Client: A tryptophan sits in a helix at this site on a peptidylprolyl isomerase from Emiliania huxleyi, alongside a glycine-rich loop and strands bearing arginines. The binder is an antibody Fv, numbered sequentially along each chain.

The target: GATADTGSRVSVHYQGRLADGTVFDSSRREDGSVSPFSYTVGAGQGIRGWEQGIAGMQVGEVRRLTIPPALGYGEKGAGNVPPNATLIYDVELVRI

The starting design: VH: QVQLVQSGAEVKKPGASVKVSCRASGYTFLDHAISWVRQAPGQGLEWMGWINPDTGGTDYSQKLQGRVTMTTDTSTNTVYMELRTLQSDDTAVYYCARLSDGPPFYPEEETKDVWGQGTTVTVSS VL: DVVMTQSPLSLPVTLGQPASISCRSSQSVDDDDGNKWLNWFQQGPGQSPRRLIYKASNRLSGVPDRFSGSGSGTDFTLKISRVEAEDVGVYYCMQTLHKPPTFGGGTKVEIK

The two are predicted to dock like this:
């Protein structure tokens, strides 16, 4: 299938978890609504670990990303993500 | 304060190259891509491409493919745009910009657009 | 490339009166998820461009609420409910769905 290269406009489904399994974000909401995340690969819209980790994905592929804090939200954290958190994302490339 | 500061105006002859610098400050340089947009006299804006300083990845407009190269120097938080084989219709103001398509993973203050002041490049024989 | 056609090219407006700018794209800029990848930029005299609206209708922080965007598919509108002196400049639409991103030709707003 088509490949998510630099400059591709993509839509993904994802779920982000902390090391303890706590889900901190998901494209599938608790009310049953589904909201794929759309963005341009490499354009700096995602955290660095995400941008590095999704490179080369093909449509239909599911990939697990383990993102160290230095490539995630660092010592500050963000929202539901505590300081110095390792992030585990499951990402499905839905379309290009 | 987030800023993009560009190098000064250039006058070039057809066939020459120009390299415009864009120095970023006030934010984490590796977190965001830098785009280049140019504006010929009396004309609208034209997207040229962007570079991701973290990965080194680039995406150039097809019209300019083969003539444009974007690079970074992470030690000085600077992006360079080089345009080769200049023609008179390359005369324009060249802008660097940190652009966003909407809310990303980062806080709102890091997703605001930032534009350089522009660099006038004049190509004349 | 996706061609973005703006009208009018020049728009003289009396202070305090509304202004409306049209942008038409040669292909739909709606994605399969319903996002409308249409932006509006403002460029004052001698200034760098400034984005006002993203995803067709969302104002960026600091943009006055007299600016509003609407539209879908290939047909988009920027409205200024009451033009003020600082609104003078050239307005550009820009699509970012299709590669390469492309801008409209601009609409010059001036006070008559």
């Amino acid at each position: 299938g088509a490949t998510a290269d630099t400059g591709s406009r993509v839509s993904v489904h994802y779920q982000g978890r902390l090391a303890d399994g706590t889900v901190f974000d998901s494209s599938r909401r608790e009310d049953g609504s589904v909201s794929p995340f759309s963005y341009t690969v490499g354009a700096g819209q995602g955290i660095r670990g995400w941008e590095q980790g999704i490179a080369g994905m093909q449509v239909g592929e599911v990939r697990r990303l383990t993102i160290p804090p230095a490539l995630g939200y660092g010592e500050k954290g963000a929202g539901n993500v505590p300081p110095n958190a390792t992030l585990i994302y499951d990402v499905e490339l839905v379309r290009i | 304060q987030v800023q993009l500061v560009q190098s000064g105006a250039e006058v070039k002859k057809p066939g020459a190259s120009v390299k415009v610098s864009c120095r970023a400050s006030g934010y984490t340089f590796l977190d965001h891509a830098i785009s280049w947009v140019r504006q010929a006299p009396g004309q609208g804006l034209e997207w040229m491409g962007w570079i991701n300083p973290d990965t080194g990845g680039t995406d150039y407009s097809q019209k300019l493919q083969g003539r444009v190269t974007m690079t970074t120097d992470t030690s000085t938080n600077t992006v360079y745009m080089e345009l080769r084989t200049l023609q008179s219709d390359d005369t324009a103001v060249y802008y660097c910009a940190r652009l966003s398509d909407g809310p990303p993973f980062y806080p709102e203050e890091e997703t605001k657009d930032v534009w350089g002041q522009g660099t006038t490049v004049t190509v004349s024989s | 490339d996706v061609v973005m056609t703006q009208s009018p090219l020049s728009l003289p407006v009396t202070l305090g009166q509304p202004a409306s700018i049209s942008c038409r794209s040669s292909q739909s800029v709606d994605d399969d998820d319903g996002n409308k990848w249409l932006n509006w930029f403002q460029q004052g005299p001698g200034q760098s461009p400034r984005r006002l609206i993203y995803k067709a209708s969302n104002r960026l922080s600091g943009v006055p609420d007299r600016f509003s965007g609407s539209g879908s598919g290939t047909d988009f509108t920027l409205k200024i409910s009451r033009v003020e002196a600082e609104d003078v400049g050239v307005y550009y639409c820009m699509q970012t769905l299709h590669k390469p991103p492309t801008f409209g030709g601009g609409t010059k707003v001036e006070i008559k």

Consultant: All structures and binding outcomes here are computed predictions, not laboratory measurements. At the start, the heavy chain covers the target loop from G42 to I47 and reaches target R48 and W50. The light chain lies against target R9, S11, S38 and R95.

Client: Is heavy-chain G57V with light-chain D32I a gain or a loss for binding?

Consultant: A large predicted loss. Heavy-chain G57, in CDR-H2, grazes target T6, and light-chain D32, in CDR-L1, rests against target R95. The variant has no reliable pose. Valine may strain the loop, or isoleucine may be a poor neighbour for arginine.

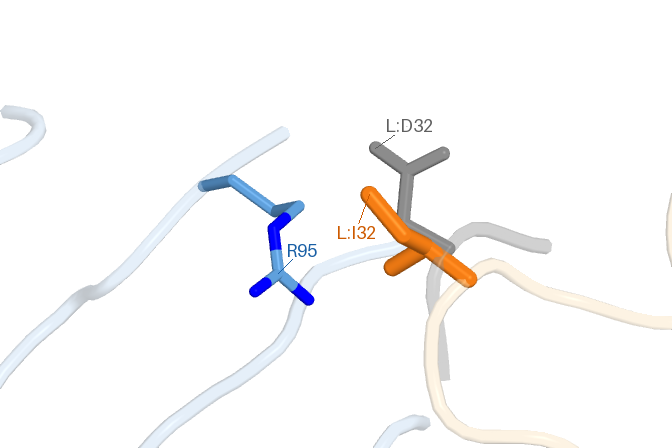
Light-chain D32I is shown by target R95, with the old side chain gray, the new one orange and the target blue. Here and below, any dashes link polar atoms that lie close in one sampled model; the text follows the consensus of the predictions, so the two can differ.

Client: Is heavy-chain D54S/D101P an upgrade or a downgrade?

Consultant: A steep predicted downgrade. Heavy-chain D54 forms a salt bridge with target R48 and a hydrogen bond with target Q52, while heavy-chain D101, in CDR-H3, pairs with target R9. Removing both charges may be why no convincing complex emerges.

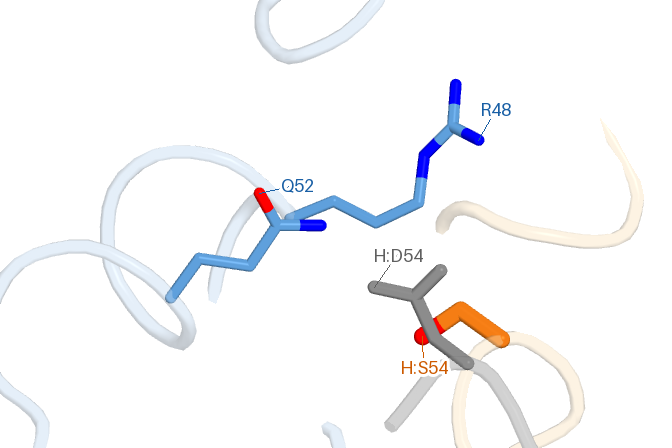
Heavy-chain D54S is shown with target R48 and Q52.

Client: Suppose heavy-chain L30E/F105L and light-chain K99T are present. Is this a poorer binder?

Consultant: Yes, a far poorer one is predicted, with no dependable placement. In the running best, heavy-chain L30 leans on target R48, heavy-chain F105 nestles among target F37, G46 and W50, and light-chain K99 skims target G7. Reduced nonpolar contact is a plausible cause.

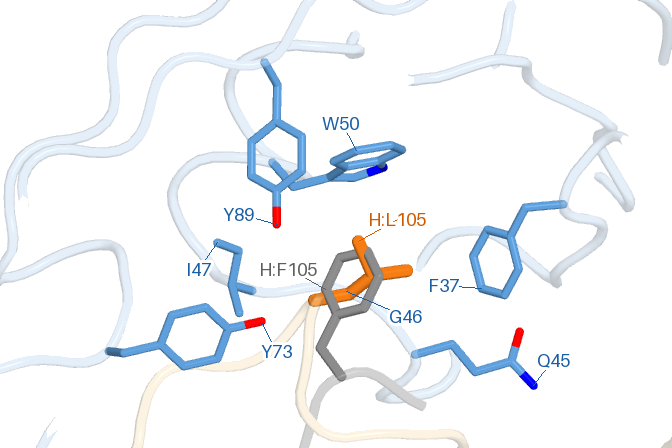
Heavy-chain F105L is shown among target F37, W50, Y73 and Y89.

Client: Is light-chain D32Q/K99L likely to make the binder stickier?

Consultant: No, it is predicted to be much less sticky. These mutations remove an acid beside target R95 and a lysine near target G7. The new pose is uncertain, so lost attraction to the arginine is only a guess.

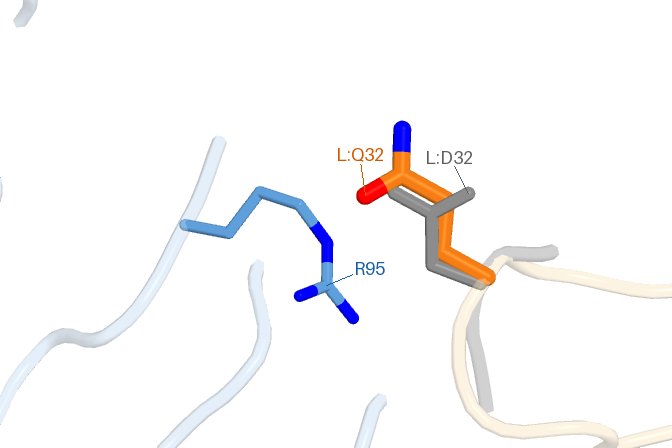
Light-chain D32Q is shown beside target R95.

Client: True or false: heavy-chain A33T/G57L/D59G outperforms the running best.

Consultant: False, it is expected to underperform badly. The original residues lie by target A43, T6 and G7, respectively. Larger side chains at the first two positions may crowd this close approach, but there is no trustworthy pose to confirm it.

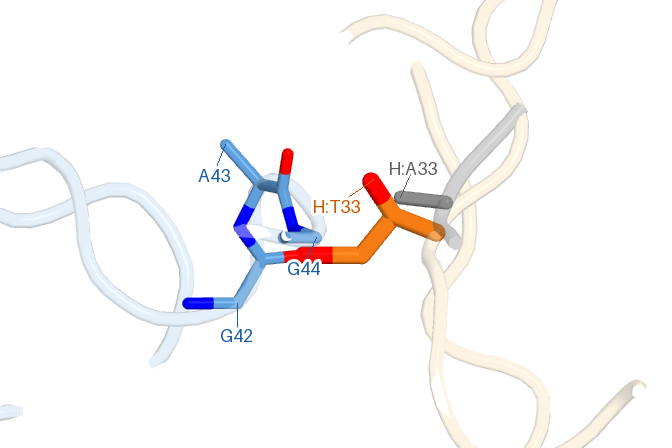
Heavy-chain A33T is shown against target G42, A43 and G44.

Client: In your view, is heavy-chain D101E with light-chain D32E a gain or a loss?

Consultant: A predicted gain, and it becomes the running best. Both acids keep their charge and lengthen by one carbon. Light-chain E32 adds a salt bridge with target R95, while heavy-chain E101 keeps its bridge to target R9 but eases off target Q45. Longer reach may help, though neither mutation is tested alone.

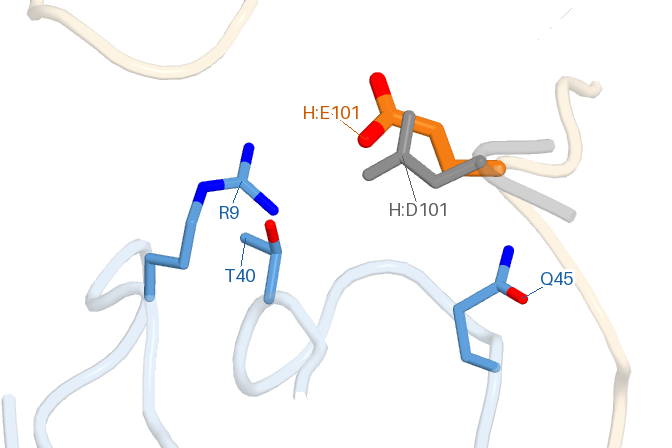
Heavy-chain D101E is shown with target R9, T40 and Q45.

Client: Is the next step, light-chain E32Y/W37N, an upgrade or a downgrade?

Consultant: Neither; it is a predicted sideways move, so the running best stands. Tyrosine touches target R95 without the salt bridge. Asparagine trades tryptophan's packing against target R9 and S38 for a hydrogen bond to that arginine, which loses its bond to the light-chain T96 backbone. These exchanges may cancel.

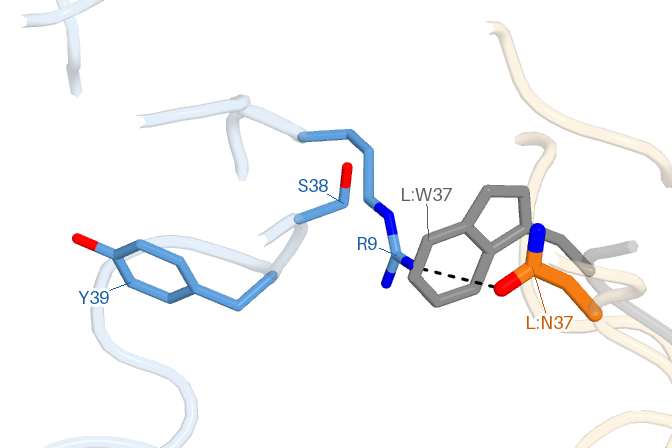
Light-chain W37N is shown with target R9, S38 and Y39.

Client: Suppose it carries heavy-chain G102S/Y106N. Does it become a poorer binder?

Consultant: Yes, far poorer in the prediction. Heavy-chain G102 has no lasting contact, but heavy-chain Y106 covers target G46 and I47 and hydrogen-bonds to the backbone of target G46 and R48. Asparagine probably cannot replace that broad ring, although the variant's placement is unresolved.

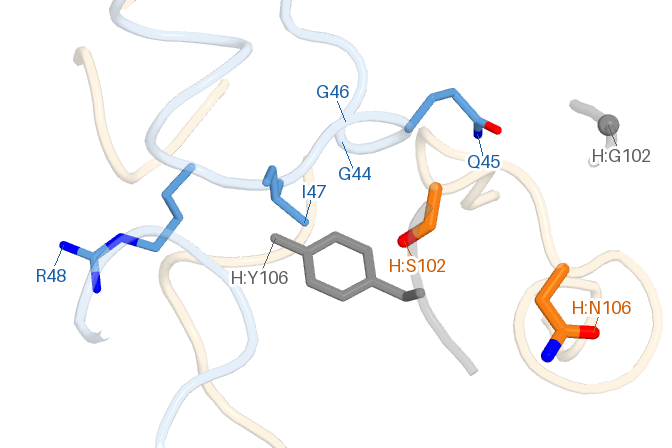
Heavy-chain G102S/Y106N is overlaid on the earlier design's pose, by target G44 to R48.

Client: Is heavy-chain G102A/F105L with light-chain L97M likely to be stickier?

Consultant: No, less sticky as modelled. The alanine makes no steady contact, and the methionine only brushes target R9, as its predecessor does. Heavy-chain L105 keeps most of phenylalanine's partners, ceding target Q45 to heavy-chain Y106. Both variants with this leucine fall behind, suggesting that an aromatic ring fits better.

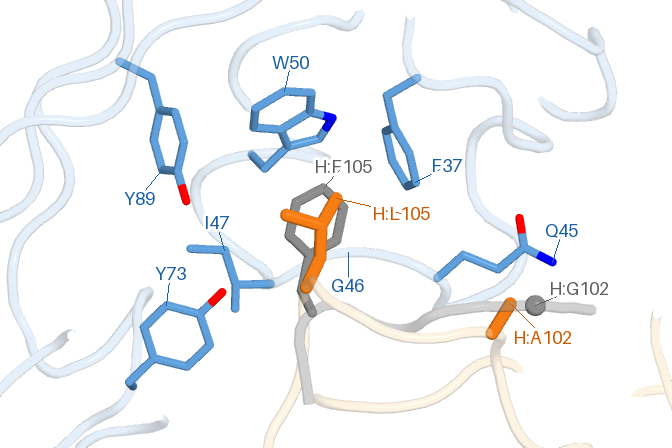
Heavy-chain G102A/F105L is shown with target F37, Q45, G46 and W50.

Client: True or false: heavy-chain D31G with light-chain D31E beats the running best.

Consultant: False, it is predicted to underperform. The heavy-chain position stays peripheral. Light-chain E31 gains salt bridges to target R9 and R95 and a hydrogen bond to target S38. However, light-chain E32 loses its packing against target R95, and light-chain D33 its bonds to target S11 and R95. The new acid may compete with its neighbours.

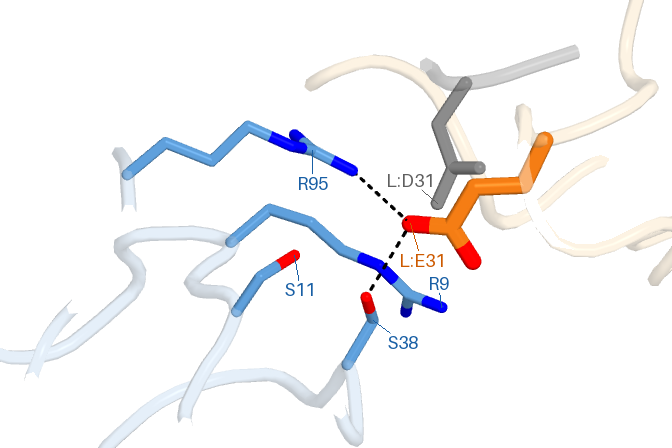
Light-chain D31E is shown with target R9, S11, S38 and R95.

Client: Would you call heavy-chain G102P/P103G a gain or a loss?

Consultant: A computed gain, and it is carried forward. The old proline grazes target F37, and neither new residue holds a contact. Nearby, heavy-chain F105 exchanges target Q45 for target Y89. Moving the rigid proline may reshape CDR-H3 and seat that ring better.

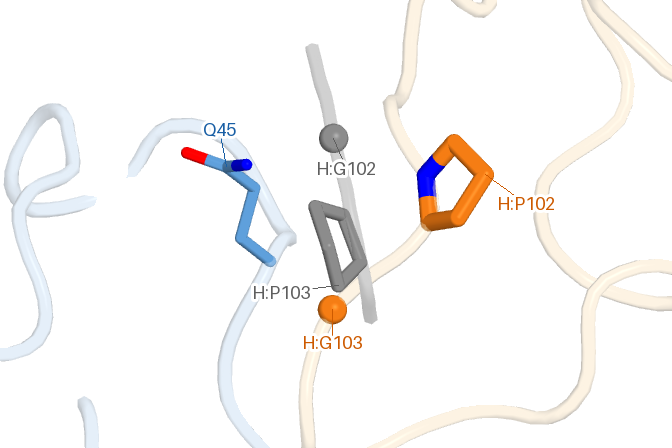
Heavy-chain G102P/P103G is shown near target Q45.

Client: For binding, is heavy-chain E101H/F105W an upgrade or a downgrade?

Consultant: A severe predicted downgrade, without a credible pose. By now heavy-chain E101 only skims target Q45, whereas heavy-chain F105 is surrounded by target F37, G46, I47, W50 and Y89. Tryptophan may be too bulky there, though the histidine could also contribute.

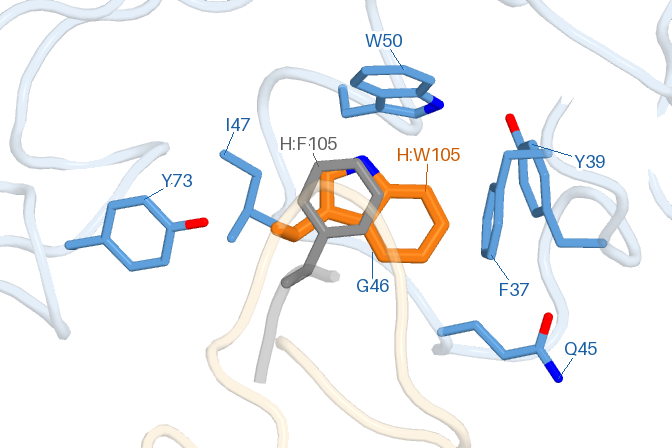
Heavy-chain F105W is shown among target F37, I47, W50 and Y73.

Client: Suppose the step is heavy-chain L30N/D59Q. Is the binder poorer?

Consultant: Yes, it is predicted to be poorer. Leucine's contact with target R48 and aspartate's with target G7 both fade to a light touch. Heavy-chain D31 gains a salt bridge to target R48, and heavy-chain E101 a hydrogen bond to target Q45, apparently without making up for the looser fit.

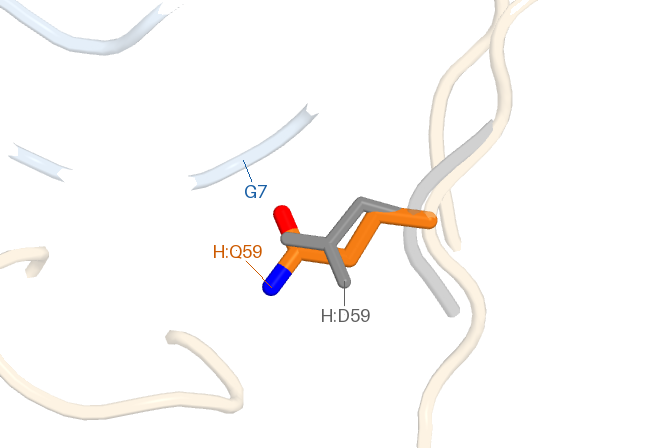
Heavy-chain D59Q is shown beside target G7.

Client: Is heavy-chain S100G with light-chain K36Q/P101Y likely to make it stickier?

Consultant: Yes, it is predicted to be stickier, and it becomes the running best. Glycine gives up a faint contact with target G44, the glutamine stays off the target, and the CDR-L3 tyrosine newly brushes target R9 and T40. Heavy-chain E101 gains a hydrogen bond to target Q45. These small shifts do not clearly explain the gain.

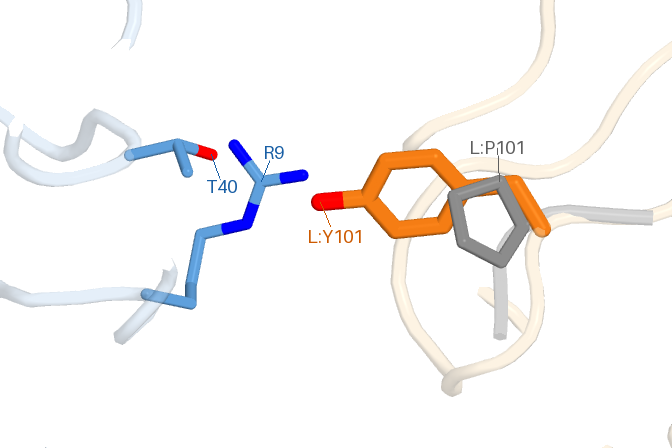
Light-chain P101Y is shown with target R9 and T40.

Client: True or false: light-chain D33M/W37T outperforms the running best.

Consultant: False, the two are expected to roughly tie, so neither mutation is kept. Methionine replaces aspartate's polar bonds to target S11, S38 and R95 with packing against target S11, P36 and R95. That may offset threonine's scant contact with target R9 and the heavy chain's lost contacts with target G7 and Q45.

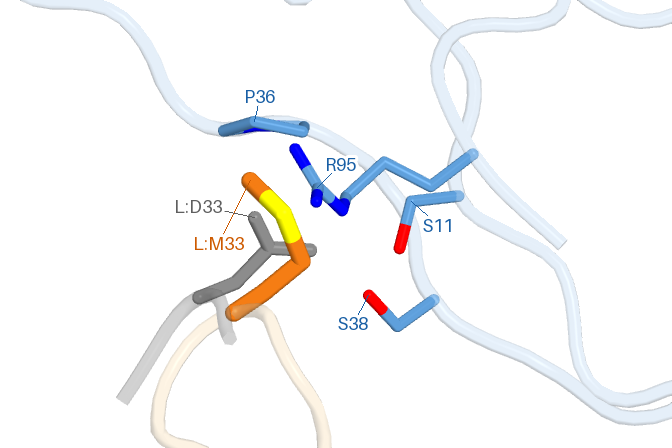
Light-chain D33M is shown with target S11, P36, S38 and R95.

Client: Is heavy-chain D31Y with light-chain D33W/W37F a gain or a loss?

Consultant: A large loss, by prediction. The tyrosine settles against target R48 and the tryptophan against target S11, P36 and V94, but aspartate's salt bridge to target R95 goes. Target S38 loses its contacts with light-chain positions 33, 35 and 37. Added bulk seemingly fails to repay the disrupted polar network.

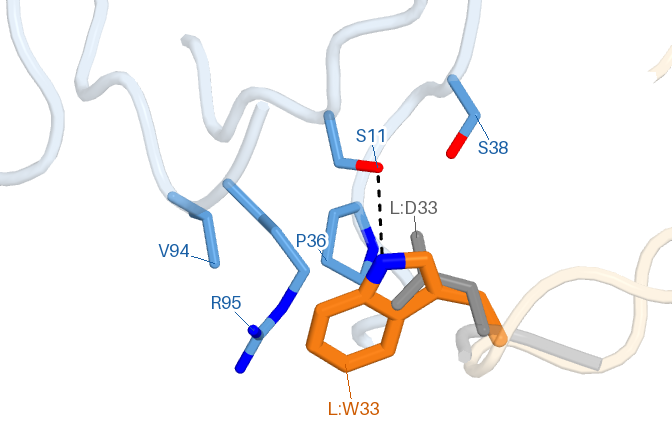
Light-chain D33W is shown with target S11, P36, S38, V94 and R95.

Client: And heavy-chain D54I/F105D, an upgrade or a downgrade?

Consultant: A sharp predicted downgrade, with no settled pose. Isoleucine cannot make aspartate's polar bonds to target R48 and Q52, and the new aspartate would put a charge in the aromatic pocket around target W50. Either could be costly.

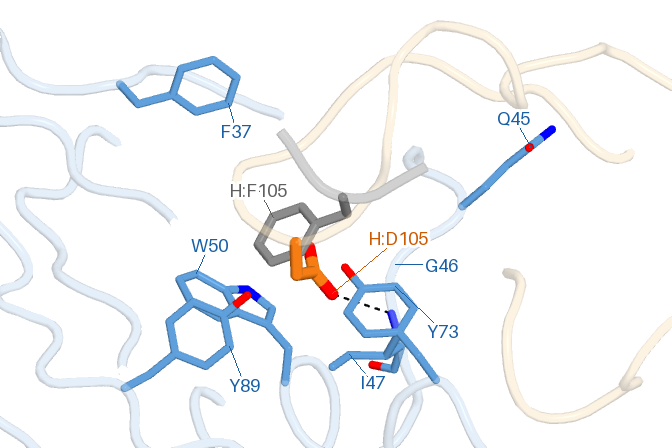
Heavy-chain F105D is shown among target F37, I47, W50 and Y89.

Client: Suppose heavy-chain L30F/D54L and light-chain L97F are present. Is this a poorer binder?

Consultant: Yes, much poorer as computed. Heavy-chain L54 still touches target R48 but loses the salt bridge and the bond to target Q52, and heavy-chain F30 hardly reaches that arginine. New contacts, including light-chain F97 against target R9 and heavy-chain D31 bridging to target R48, appear not to compensate.

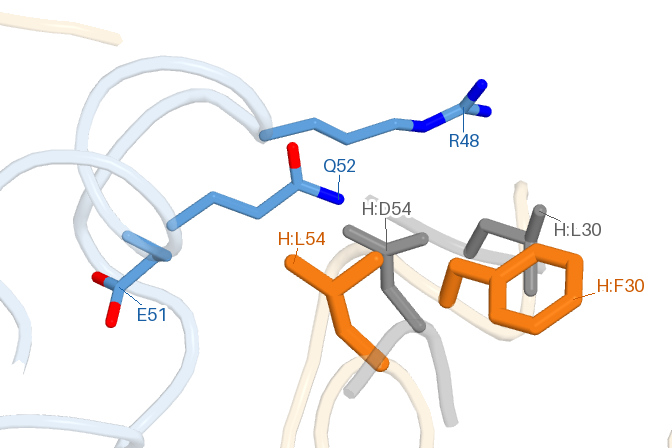
Heavy-chain L30F/D54L is shown with target R48, E51 and Q52.

Client: Which design is best overall?

Consultant: The one carrying heavy-chain S100G/D101E/G102P/P103G and light-chain D32E/K36Q/P101Y. It is predicted to bind far better than the start, with a confidently modelled interface.

Its sequence: VH: QVQLVQSGAEVKKPGASVKVSCRASGYTFLDHAISWVRQAPGQGLEWMGWINPDTGGTDYSQKLQGRVTMTTDTSTNTVYMELRTLQSDDTAVYYCARLGEPGPFYPEEETKDVWGQGTTVTVSS VL: DVVMTQSPLSLPVTLGQPASISCRSSQSVDDEDGNQWLNWFQQGPGQSPRRLIYKASNRLSGVPDRFSGSGSGTDFTLKISRVEAEDVGVYYCMQTLHKPYTFGGGTKVEIK

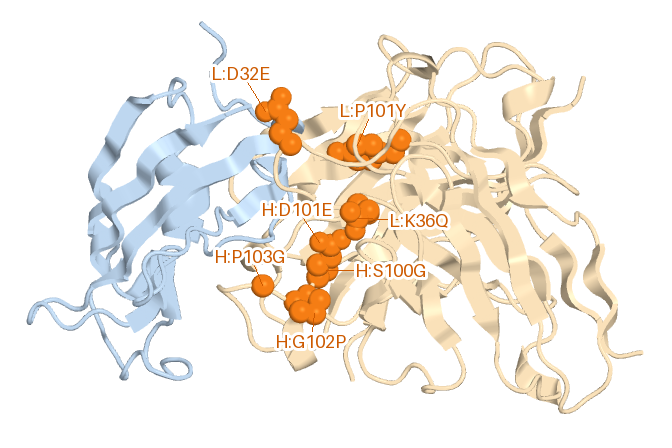
The final complex is shown with the target pale blue, the binder pale orange and the side chains that differ from the start as orange spheres.

Client: What does this target want from a binder?

Consultant: The predictions favor phenylalanine at heavy-chain 105, in the pocket of target F37, W50 and Y89, and tyrosine at heavy-chain 106, across the glycine-rich loop. Proline then glycine at heavy-chain 102 and 103 seem to support that fit. Around target R48, they favor aspartate at heavy-chain 54 and leucine at heavy-chain 30.

On the light chain, E32 and D33 suit target R95, and W37 suits target R9, although some paired replacements here tie. Because mutations always come in groups, each preference is an inference. On that footing, the predictions argue against resizing or charging the pocket phenylalanine, removing the acid at heavy-chain 54, enlarging heavy-chain G57, and adding contacts that displace the light chain's existing polar bonds.